An antibody Fv against dephospho-CoA kinase

The starting design is an antibody Fv that sits across helices, strands and loops of dephospho-CoA kinase from Gammaproteobacteria. All structures and binding outcomes here are computed rather than measured.

Starting design: VH: QVQLVQSGAEVKKPGSSVKVSCKASGYTFDDYAISWVRQAPGQGLEWIGGIKPLRDIINYNAKFQGRVTITVDKSTTTAYMELSSLRSEDTAVYFCARQGPGRPRDIMGVWGQGTTVTVSS VL: DIQMTQSPSSLSASVGDRVTITCKASQSIDDLLAWYQQKPGKAPKFLIYAASNLQSGVPDRFSGSGSGTDFTLTISSLQPEDFATYFCQQHFSYPRTFGQGTKLEIK

Target: MADFIVGLTGGIGSGKTTVANLFAELGISLVDADIIARDVVAKGSTGLIKIVEHFGADTLLADGNLDRSKLRDKIFSDDSERVWLNNLLHPMIRESMLQQCKDAQTDYVIMVVPLLFENGLDRLVDRTLVVDISPKLQQQRTISRDAVTAEQVKNIIGSQASRAEKLSKADDVIDNQGEISALKCKVLALHNFYLKLASNS

Modelled complex:
């Protein structure tokens, strides 16, 4: 059971997945909040059953999976329905994330959480790691990766916590603005530090 | 608003036990660690141990030689510290403290008012 | 156990003075050091974590610095409400350990 949890986050286009995968290459288990969020509403799940009971069967696609666009439309115009959905899902997601951390057999675990600070999930972890890049590089990488316009990226960045807020809440920062070889060195240094913290827990 | 309210002062004889309570309010109890710290008269602070209720992790200072038990009751949002085989040098003010807001989980950001325990024959 | 040694044990100063208190760890604790203020008959008050990060609501005349084994708390212009006992605490390893305290008295 891993007793030490590192919360990994970063803004869109920061390369947090690249950093997470480098930790996994060193043998560290990842707990991915986005995967868990999908799993709690997957076909056959309790979450999906309760969504259908509340919003109706028109929230299902023909194959029985959740129609995420339809659900999003239903909660967009009605704050009480958004609150109901969040009150349903957030405990399920939180419980699953903590259970996966308990099941991990590595010395520490990385919890990958895109909205770590925005959702208050940083309280679940022992240490926070922010993957940081300049706003300009963030925009460039997001445009090329997601095939979106510069204006669309600017709107997405504006919906997240500011860079300054993330850095002020970070215990550790990885600068992902250089070459991959430099990134690997930074990850290795943090890995050795986290092994020390985990053995002292 | 976050508040920790401790049980009242205790006078105990050597060899007995004391159990101090710490009632927490104003936050989600399971999300934050609770530490116990004592301060003998005119002395510094000594960390006794702590508990992380969300993950059922307990850490003790080995100095207390297995004489201390830290527990929580999640239904009443109350933490407890029991110290057994009391000695005169256990006379102190006992504080509970909750993890502060922000990152270092073991920083004692919110403190109870303290419970005076006097051990005398 | 990591031993925390504070200097000085007590200090007399006047309002307006610049005050420096040091804390030394028996081994490297990186920057994982906290500072607390305690007034007589009261519970300690959290001031600083990770050597230099001020808790919200702490006056900016307080500052902390250091890493490794040597740490410093500085009060740039002492105010009447700052007369108290100050403790450092390492949050690097278990057991958590405190310095013995520094009593700051009015001259």
């Amino acid at each position: 059971m891993a007793d030490f949890i590192v919360g990994l986050t970063g803004g869109i286009g920061s390369g947090k997945t690249t950093v997470a995968n480098l930790f996994a290459e060193l043998g560290i288990s990842l707990v991915d909040a986005d995967i868990i969020a999908r799993d709690v509403v997957a076909k056959g799940s309790t979450g999906l059953i309760k969504i259908v009971e509340h919003f109706g069967a028109d929230t299902l696609l023909a194959d029985g999976n959740l129609d995420r666009s339809k659900l999003r439309d239903k909660i967009f115009s009605d704050d009480s329905e958004r609150v109901w959905l969040n009150n349903l899902l957030h405990p399920m997601i939180r419980e699953s994330m903590l259970q996966q951390c308990k099941d991990a057999q590595t010395d520490y675990v990385i919890m990958v959480v895109p909205l770590l600070f925005e959702n208050g999930l940083d309280r679940l972890v022992d240490r926070t790691l922010v993957v940081d890049i300049s706003p300009k590089l963030q925009q460039q990488r997001t445009i090329s990766r997601d095939a979106v316009t510069a204006e669309q990226v600017k709107n997405i960045i504006g919906s997240q916590a500011s860079r300054a807020e993330k850095l002020s809440k970070a215990d550790d920062v990885i600068d992902n603005q250089g070459e991959i070889s430099a990134l690997k060195c930074k990850v290795l240094a943090l890995h050795n530090f986290y092994l020390k913290l985990a053995s002292n827990s | 608003q976050v508040q920790l309210v401790q049980s009242g002062a205790e006078v105990k004889k050597p060899g007995s036990s004391v159990k101090v309570s710490c009632k927490a309010s104003g936050y989600t109890f399971d999300d934050y660690a609770i530490s116990w710290v004592r301060q003998a008269p005119g002395q510094g602070l000594e960390w006794i141990g702590g508990i992380k209720p969300l993950r059922d992790i307990i850490n003790y200072n080995a100095k207390f030689q297995g004489r201390v038990t830290i527990t929580v009751d999640k239904s009443t949002t109350t933490a407890y510290m029991e110290l057994s085989s009391l000695r005169s040098e256990d006379t102190a003010v006992y504080f509970c403290a909750r993890q502060g807001p922000g990152r270092p989980r073991d920083i004692m950001g919110v403190w109870g008012q303290g419970t005076t325990v006097t051990v005398s024959s | 156990d990591i031993q925390m040694t504070q200097s000085p044990s007590s200090l007399s100063a006047s309002v307006g003075d610049r005050v420096t208190i040091t804390c030394k760890a028996s081994q490297s604790i990186d920057d994982l050091l906290a500072w607390y203020q305690q007034k007589p008959g009261k519970a300690p008050k959290f001031l600083i974590y990770a050597a230099s990060n001020l808790q919200s609501g702490v006056p900016d005349r307080f500052s902390g610095s250091g890493s490794g084994t040597d740490f410093t708390l500085t009060i740039s212009s002492l105010q009447p409400e700052d007369f108290a006992t100050y403790f450092c605490q390492q949050h690097f390893s278990y057991p958590r350990t405190f310095g013995q305290g520094t009593k700051l008295e009015i001259k």

Binder residues carry H: (heavy chain) or L: (light chain), and target residues have no prefix. Numbering is sequential along each chain, not by an antibody scheme.

In CDR-H1, H:D31 and H:Y32 meet R123. In CDR-H2, H:K52 and H:R55 form salt bridges with D126, while H:L54 rests against L98 and L124. H:R103 in CDR-H3 pairs with D171. The light chain lies along F193, L197, N200 and S201. Each mutant is built on and compared with the working design, the best so far.

1. The replacement is P to R at position H:104, where proline has no steady target contact. Predicted binding goes down. The mutant cannot be placed confidently, so contacts offer no explanation.

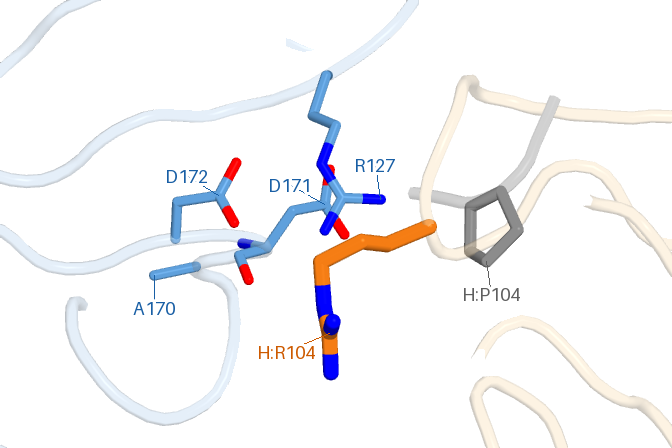
P to R at H:104 near R127, D171 and D172, with the old side chain gray, the new one orange and target residues blue. Here and below, any dashes link polar atoms that lie close in one sampled model; only those that persist from model to model count as bonds in the text.

2. This mutant combines D to G at H:31, L to F at L:32, S to R at L:93 and Y to K at L:94. The old residues respectively pair with R94 and R123, graze R127 and L197, touch N200, and touch S201. The set likely disfavors complex formation. No reliable pose emerges, and no single replacement can be blamed.

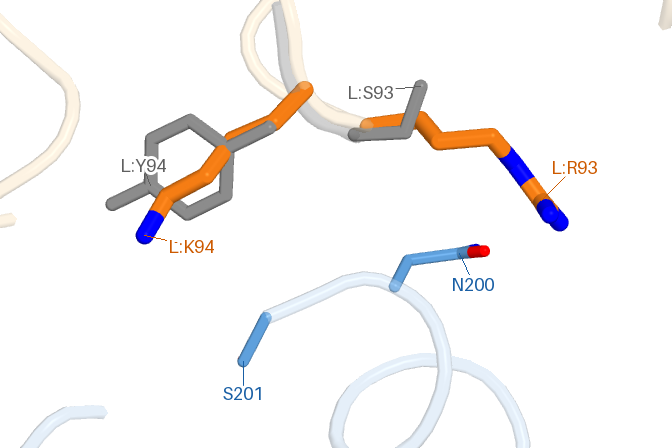
Y to K at L:94 and S to R at L:93, beside N200 and S201.

3. D to R at position L:30 replaces an aspartate lying against F193. Predicted recognition of the target is poorer. The pose is uncertain, but arginine may be a poor partner for this patch.

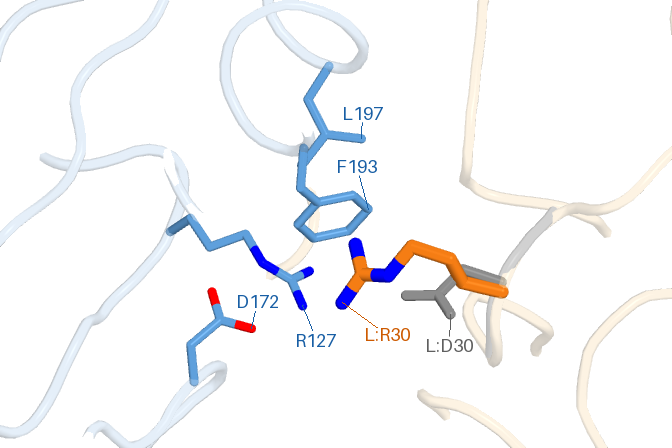
D to R at L:30, with R127, D172, F193 and L197.

4. The replacements are D to Y at H:31, I to K at H:57 and D to F at L:30. H:D31 pairs with R94 and R123, H:I57 touches D3, and L:D30 touches F193. With these in place, the binder is predicted to bind far more tightly, and this becomes the working design. H:Y31 hydrogen-bonds to R94 and lies against both arginines, H:K57 forms a salt bridge with D3, and L:F30 covers F193 and K196. Aromatic packing and the new charge pair probably outweigh the lost salt bridges, though their shares are unknown.

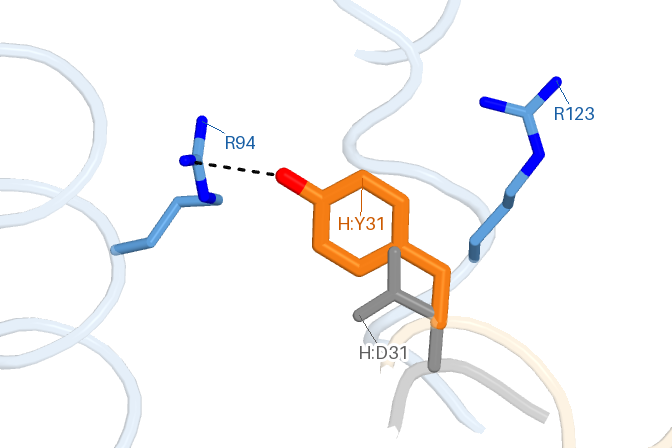
D to Y at H:31, with R94 and R123.

5. This mutant has K to Y at H:52, R to Y at H:105, F to T at L:30 and F to H at L:92. H:K52 now lacks steady contact and H:R105 grazes D126, while L:F30 covers F193 and K196, and L:F92 covers L197 and N200. Incorporating the set is expected to reduce affinity sharply. There is no dependable pose, but losing both phenylalanines is a plausible cause.

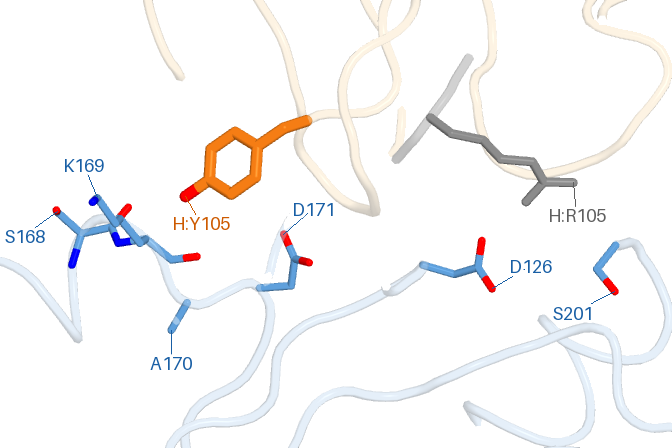
R to Y at H:105, near D126, K169 and D171.

6. The replacements are Y to F at H:32, P to R at H:104, S to T at L:93 and Y to L at L:94. The originals respectively hydrogen-bond to R123, skim D126, touch N200 and touch S201. Predicted binding goes far down, with no trustworthy pose. Phenylalanine lacks the hydroxyl for the R123 bond, which may contribute, and H:R104 is already unfavorable alone in mutant 1.

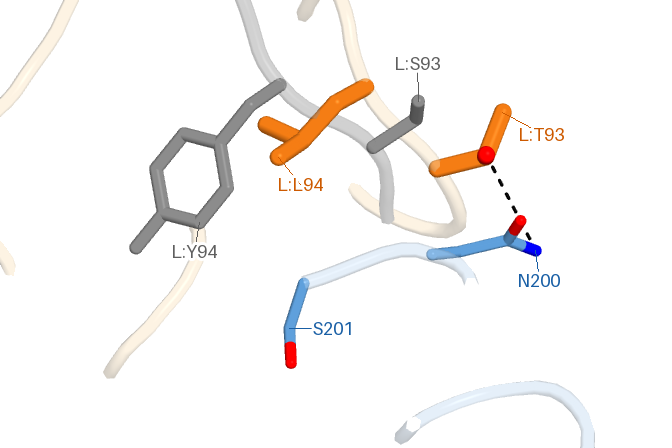
Y to L at L:94 and S to T at L:93, beside N200 and S201.

7. R to S at position H:105 removes a long side chain that only brushes D126. It likely favors complex formation and is carried forward. Serine makes no steady contact, but H:Q99 gains a hydrogen bond to R123 and H:R103 settles against D126. The smaller residue may let the loop seat better.

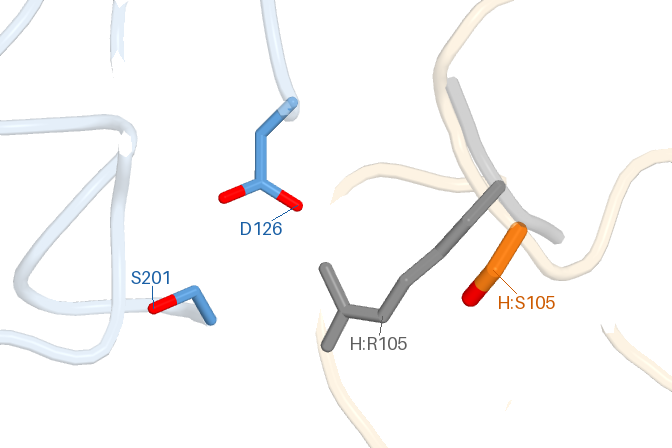
R to S at H:105, with D126 and S201.

8. This mutant combines G to A at H:102, F to R at L:30 and S to T at L:93. Glycine grazes R123, phenylalanine covers F193 and K196, and serine touches N200. Modelled recognition is poorer. The pose shifts, L:R30 meets D172 and the D171 backbone, and H:R103 loses its salt bridge to D122. Giving up the F193 packing may be responsible.

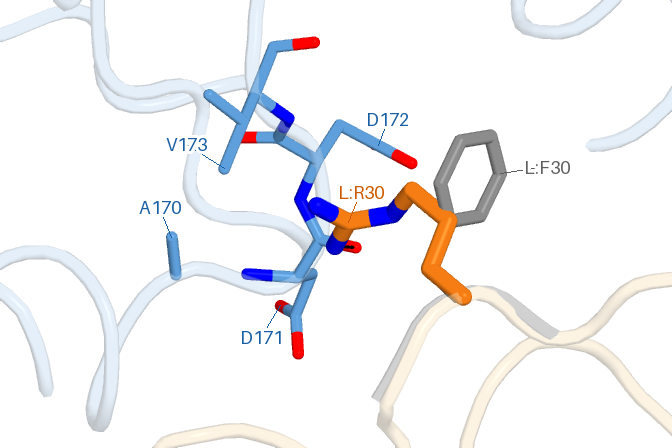
F to R at L:30, near D171 and D172.

9. The replacements are Y to E at H:32, Q to W at H:99 and R to T at H:103. The first two old residues contact R123, while H:R103 pairs with D122 and D171 and bonds to the K169 backbone. Once these are made, the binder is predicted to bind far more loosely. No clear pose results, but threonine cannot form those salt bridges, which probably contributes.

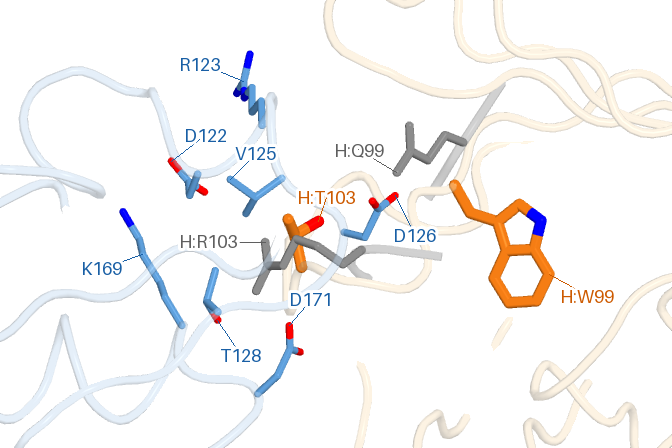
R to T at H:103 and Q to W at H:99, with D122, R123 and D171.

10. This mutant has L to V at H:54, G to Q at H:102, D to N at L:31 and Y to K at L:94. Leucine touches L124, glycine grazes R123, aspartate has no steady partner, and tyrosine touches S201. Incorporating them is predicted to boost affinity, and all join the working design. H:V54 keeps the L124 contact, and L:K94 adds a backbone-to-backbone hydrogen bond with N200. H:Y31 gains packing and H:Y32 bonds to R123, though the H:K52–D126 and H:Q99–R123 links disappear. The benefit may be partly indirect.

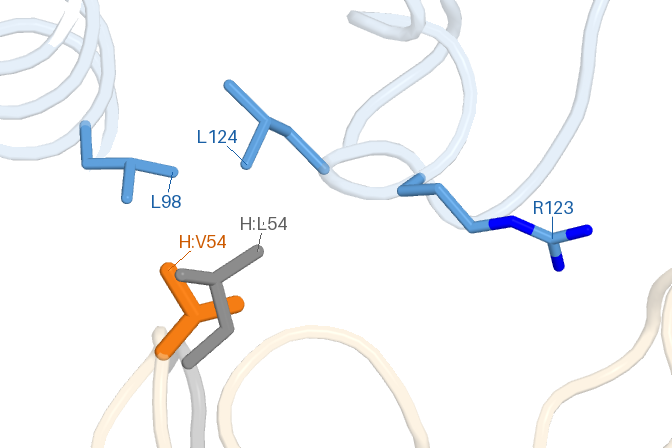
L to V at H:54, with L98, R123 and L124.

11. The replacements are K to Y at H:52, Q to P at H:102 and F to Y at L:30. Lysine bonds to the R123 backbone, glutamine skims R123, and phenylalanine covers F193 and K196. Predicted binding stays about level, and the working design stands. H:Y52 keeps the backbone bond and L:Y30 still meets F193, which may explain the tolerance.

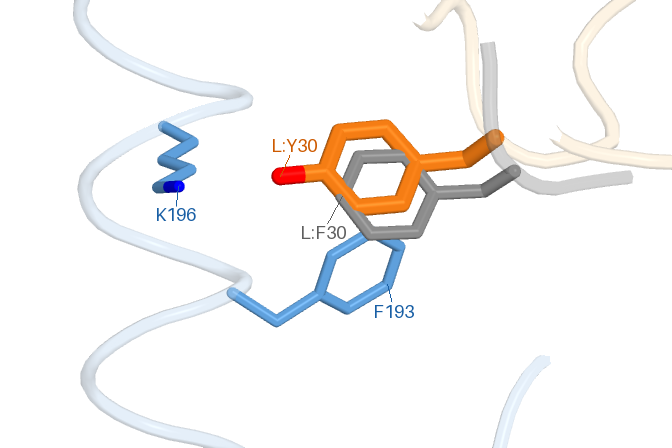
F to Y at L:30, with F193 and K196.

12. This mutant combines Y to K at H:32, P to G at H:101, R to K at H:103 and P to V at L:95. H:Y32 and the H:P101 backbone bond to R123, H:R103 bridges D122 and D171, and L:P95 has no steady contact. The combination likely disfavors complex formation. Both R123 bonds vanish, and H:K103 lies along K169 to D171 without salt bridges. Lysine apparently cannot reproduce the bonding of arginine's broad guanidinium group.

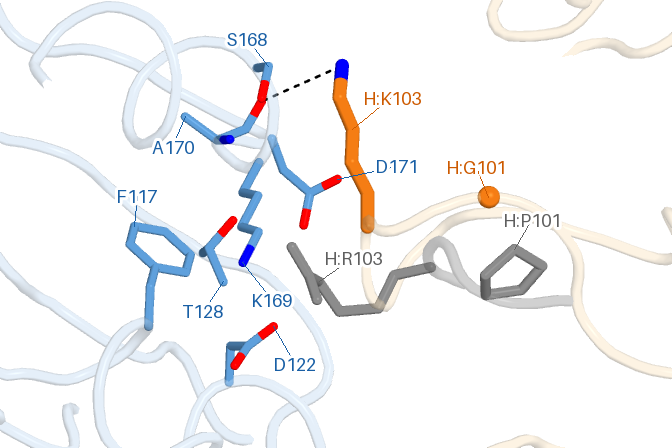
R to K at H:103 and P to G at H:101, near D122, K169 and D171.

13. The replacements are Y to W at H:32, N to M at H:59, F to V at L:92 and S to T at L:93. Tyrosine bonds to R123, asparagine brushes S201, phenylalanine covers L197 and N200, and serine bonds to N200. Predicted recognition is much poorer. H:W32 and L:T93 keep contact but lose the hydrogen bonds, and L:V92 scarcely reaches L197. These losses probably add up.

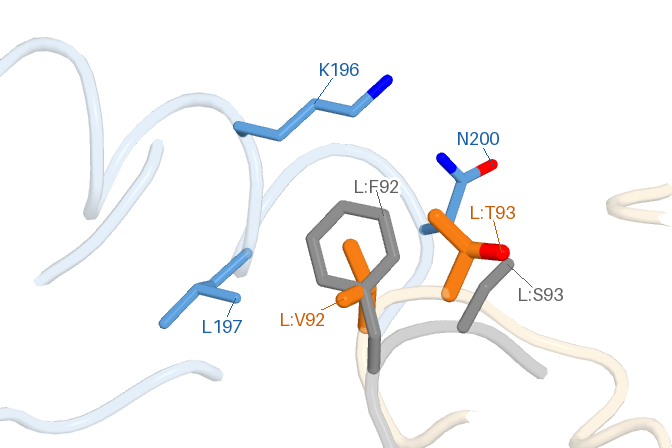
F to V at L:92 and S to T at L:93, with L197 and N200.

14. K to H at position L:94 replaces a residue that touches S201 and shares a backbone hydrogen bond with N200. With histidine in place, the binder is predicted to bind about as before, and lysine is retained. Histidine only grazes both residues, and some heavy-chain contacts lapse, including the H:Y32 bond to R123. The contacts do not explain why this costs so little.

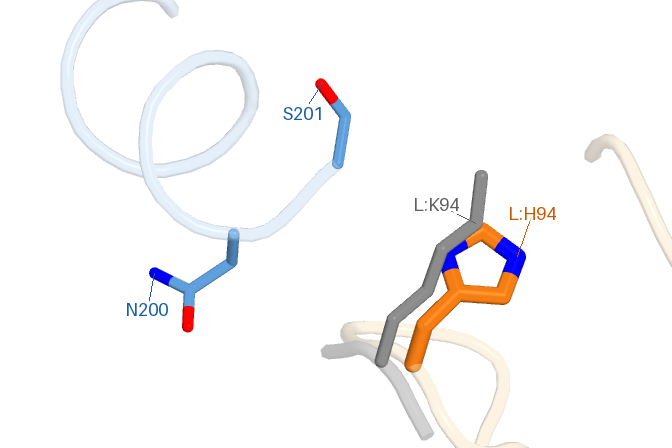
K to H at L:94, beside N200 and S201.

15. This mutant has V to L at H:54, R to K at H:103, F to Y at L:30 and P to T at L:95. Valine touches L124, arginine bridges D122 and D171, phenylalanine covers F193 and K196, and proline has no steady partner. Incorporating the set is expected to reduce affinity. L:Y30 adds a hydrogen bond to K196, but H:K103 again lacks the salt bridges and H:Y31 leaves R94. Suspicion falls on the lysine, although both mutants carrying it also replace L:P95.

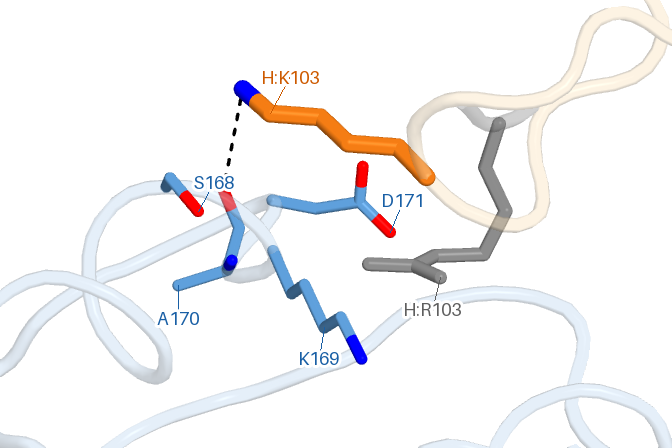
R to K at H:103, with K169, A170 and D171.

16. The replacements are Y to T at H:32, L to I at L:32 and S to D at L:93. Tyrosine bonds to R123, leucine skims R127 and L197, and serine bonds to N200. Predicted binding drops steeply. In a shifted pose, L:I32 meets R127, F193 and L197, and L:D93 pairs with K196. However, H:Y31, H:T32 and H:K52 lose contacts with R123, which seems to outweigh those gains.

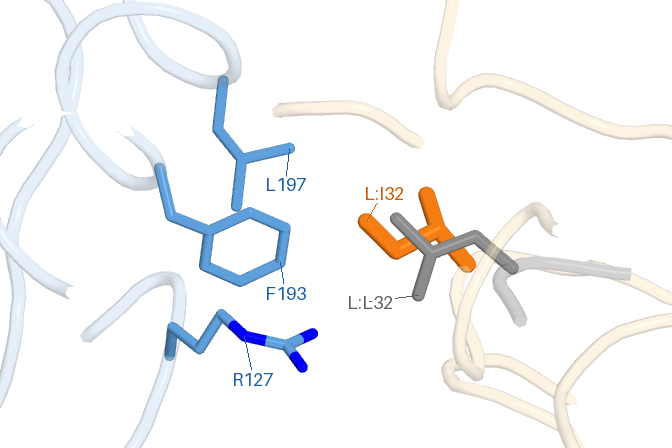
L to I at L:32, with R127, F193 and L197.

17. This mutant combines Y to M at H:31, R to N at H:55, N to G at H:59 and S to Y at L:93. Tyrosine bonds to R94, arginine pairs with D3 and D126 and touches I5 and L98, asparagine grazes S201, and serine bonds to N200. The set likely disfavors complex formation strongly. H:N55 has no steady contact, and H:M31 and L:Y93 lack the old hydrogen bonds. Losing the arginine's network is plausibly part of the cost.

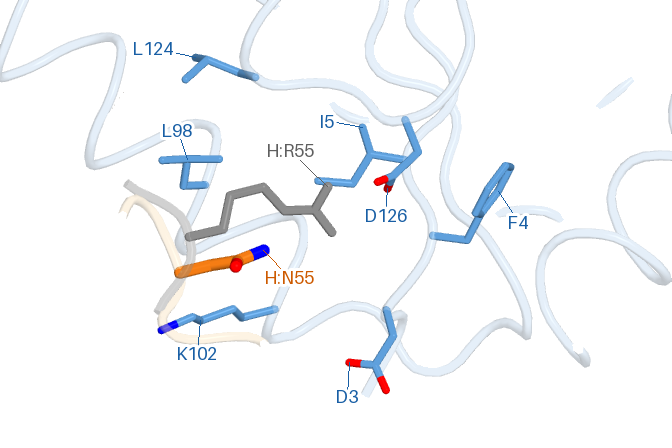
R to N at H:55, with D3, I5, L98 and D126.

The best design is mutant 10, which includes the replacements from mutants 4 and 7. It differs from the start by H:Y31, H:V54, H:K57, H:Q102, H:S105, L:F30, L:N31 and L:K94. It is predicted to bind far better than the start, with moderate confidence in the modelled interface.

Final design: VH: QVQLVQSGAEVKKPGSSVKVSCKASGYTFDYYAISWVRQAPGQGLEWIGGIKPVRDKINYNAKFQGRVTITVDKSTTTAYMELSSLRSEDTAVYFCARQGPQRPSDIMGVWGQGTTVTVSS VL: DIQMTQSPSSLSASVGDRVTITCKASQSIFNLLAWYQQKPGKAPKFLIYAASNLQSGVPDRFSGSGSGTDFTLTISSLQPEDFATYFCQQHFSKPRTFGQGTKLEIK

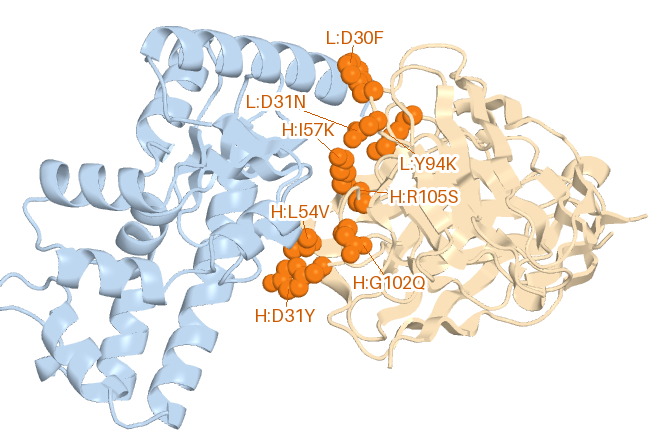
The final complex, with the target pale blue, the binder pale orange and side chains that differ from the start as orange spheres.

The predictions favor aromatic side chains on two patches: tyrosines at H:31 and H:32 around R94 and R123, and rings at L:30 (phenylalanine or tyrosine) and L:92 (phenylalanine) along F193 to N200. They also favor arginines at H:55 and H:103 and lysine at H:57, facing the acidic D3, D122, D126 and D171. Smaller residues complete the fit, with valine at H:54 against L124, serine at L:93 bonding to N200, and serine at H:105. H:52, H:102 and L:94 tolerate some variation.

The predictions argue against arginine at H:104 or L:30. On the less direct evidence of combined replacements, they also argue against replacing H:Y32 or L:S93, shrinking L:F92, or trading H:R55 or H:R103 for a shorter side chain, even lysine in the case of H:103.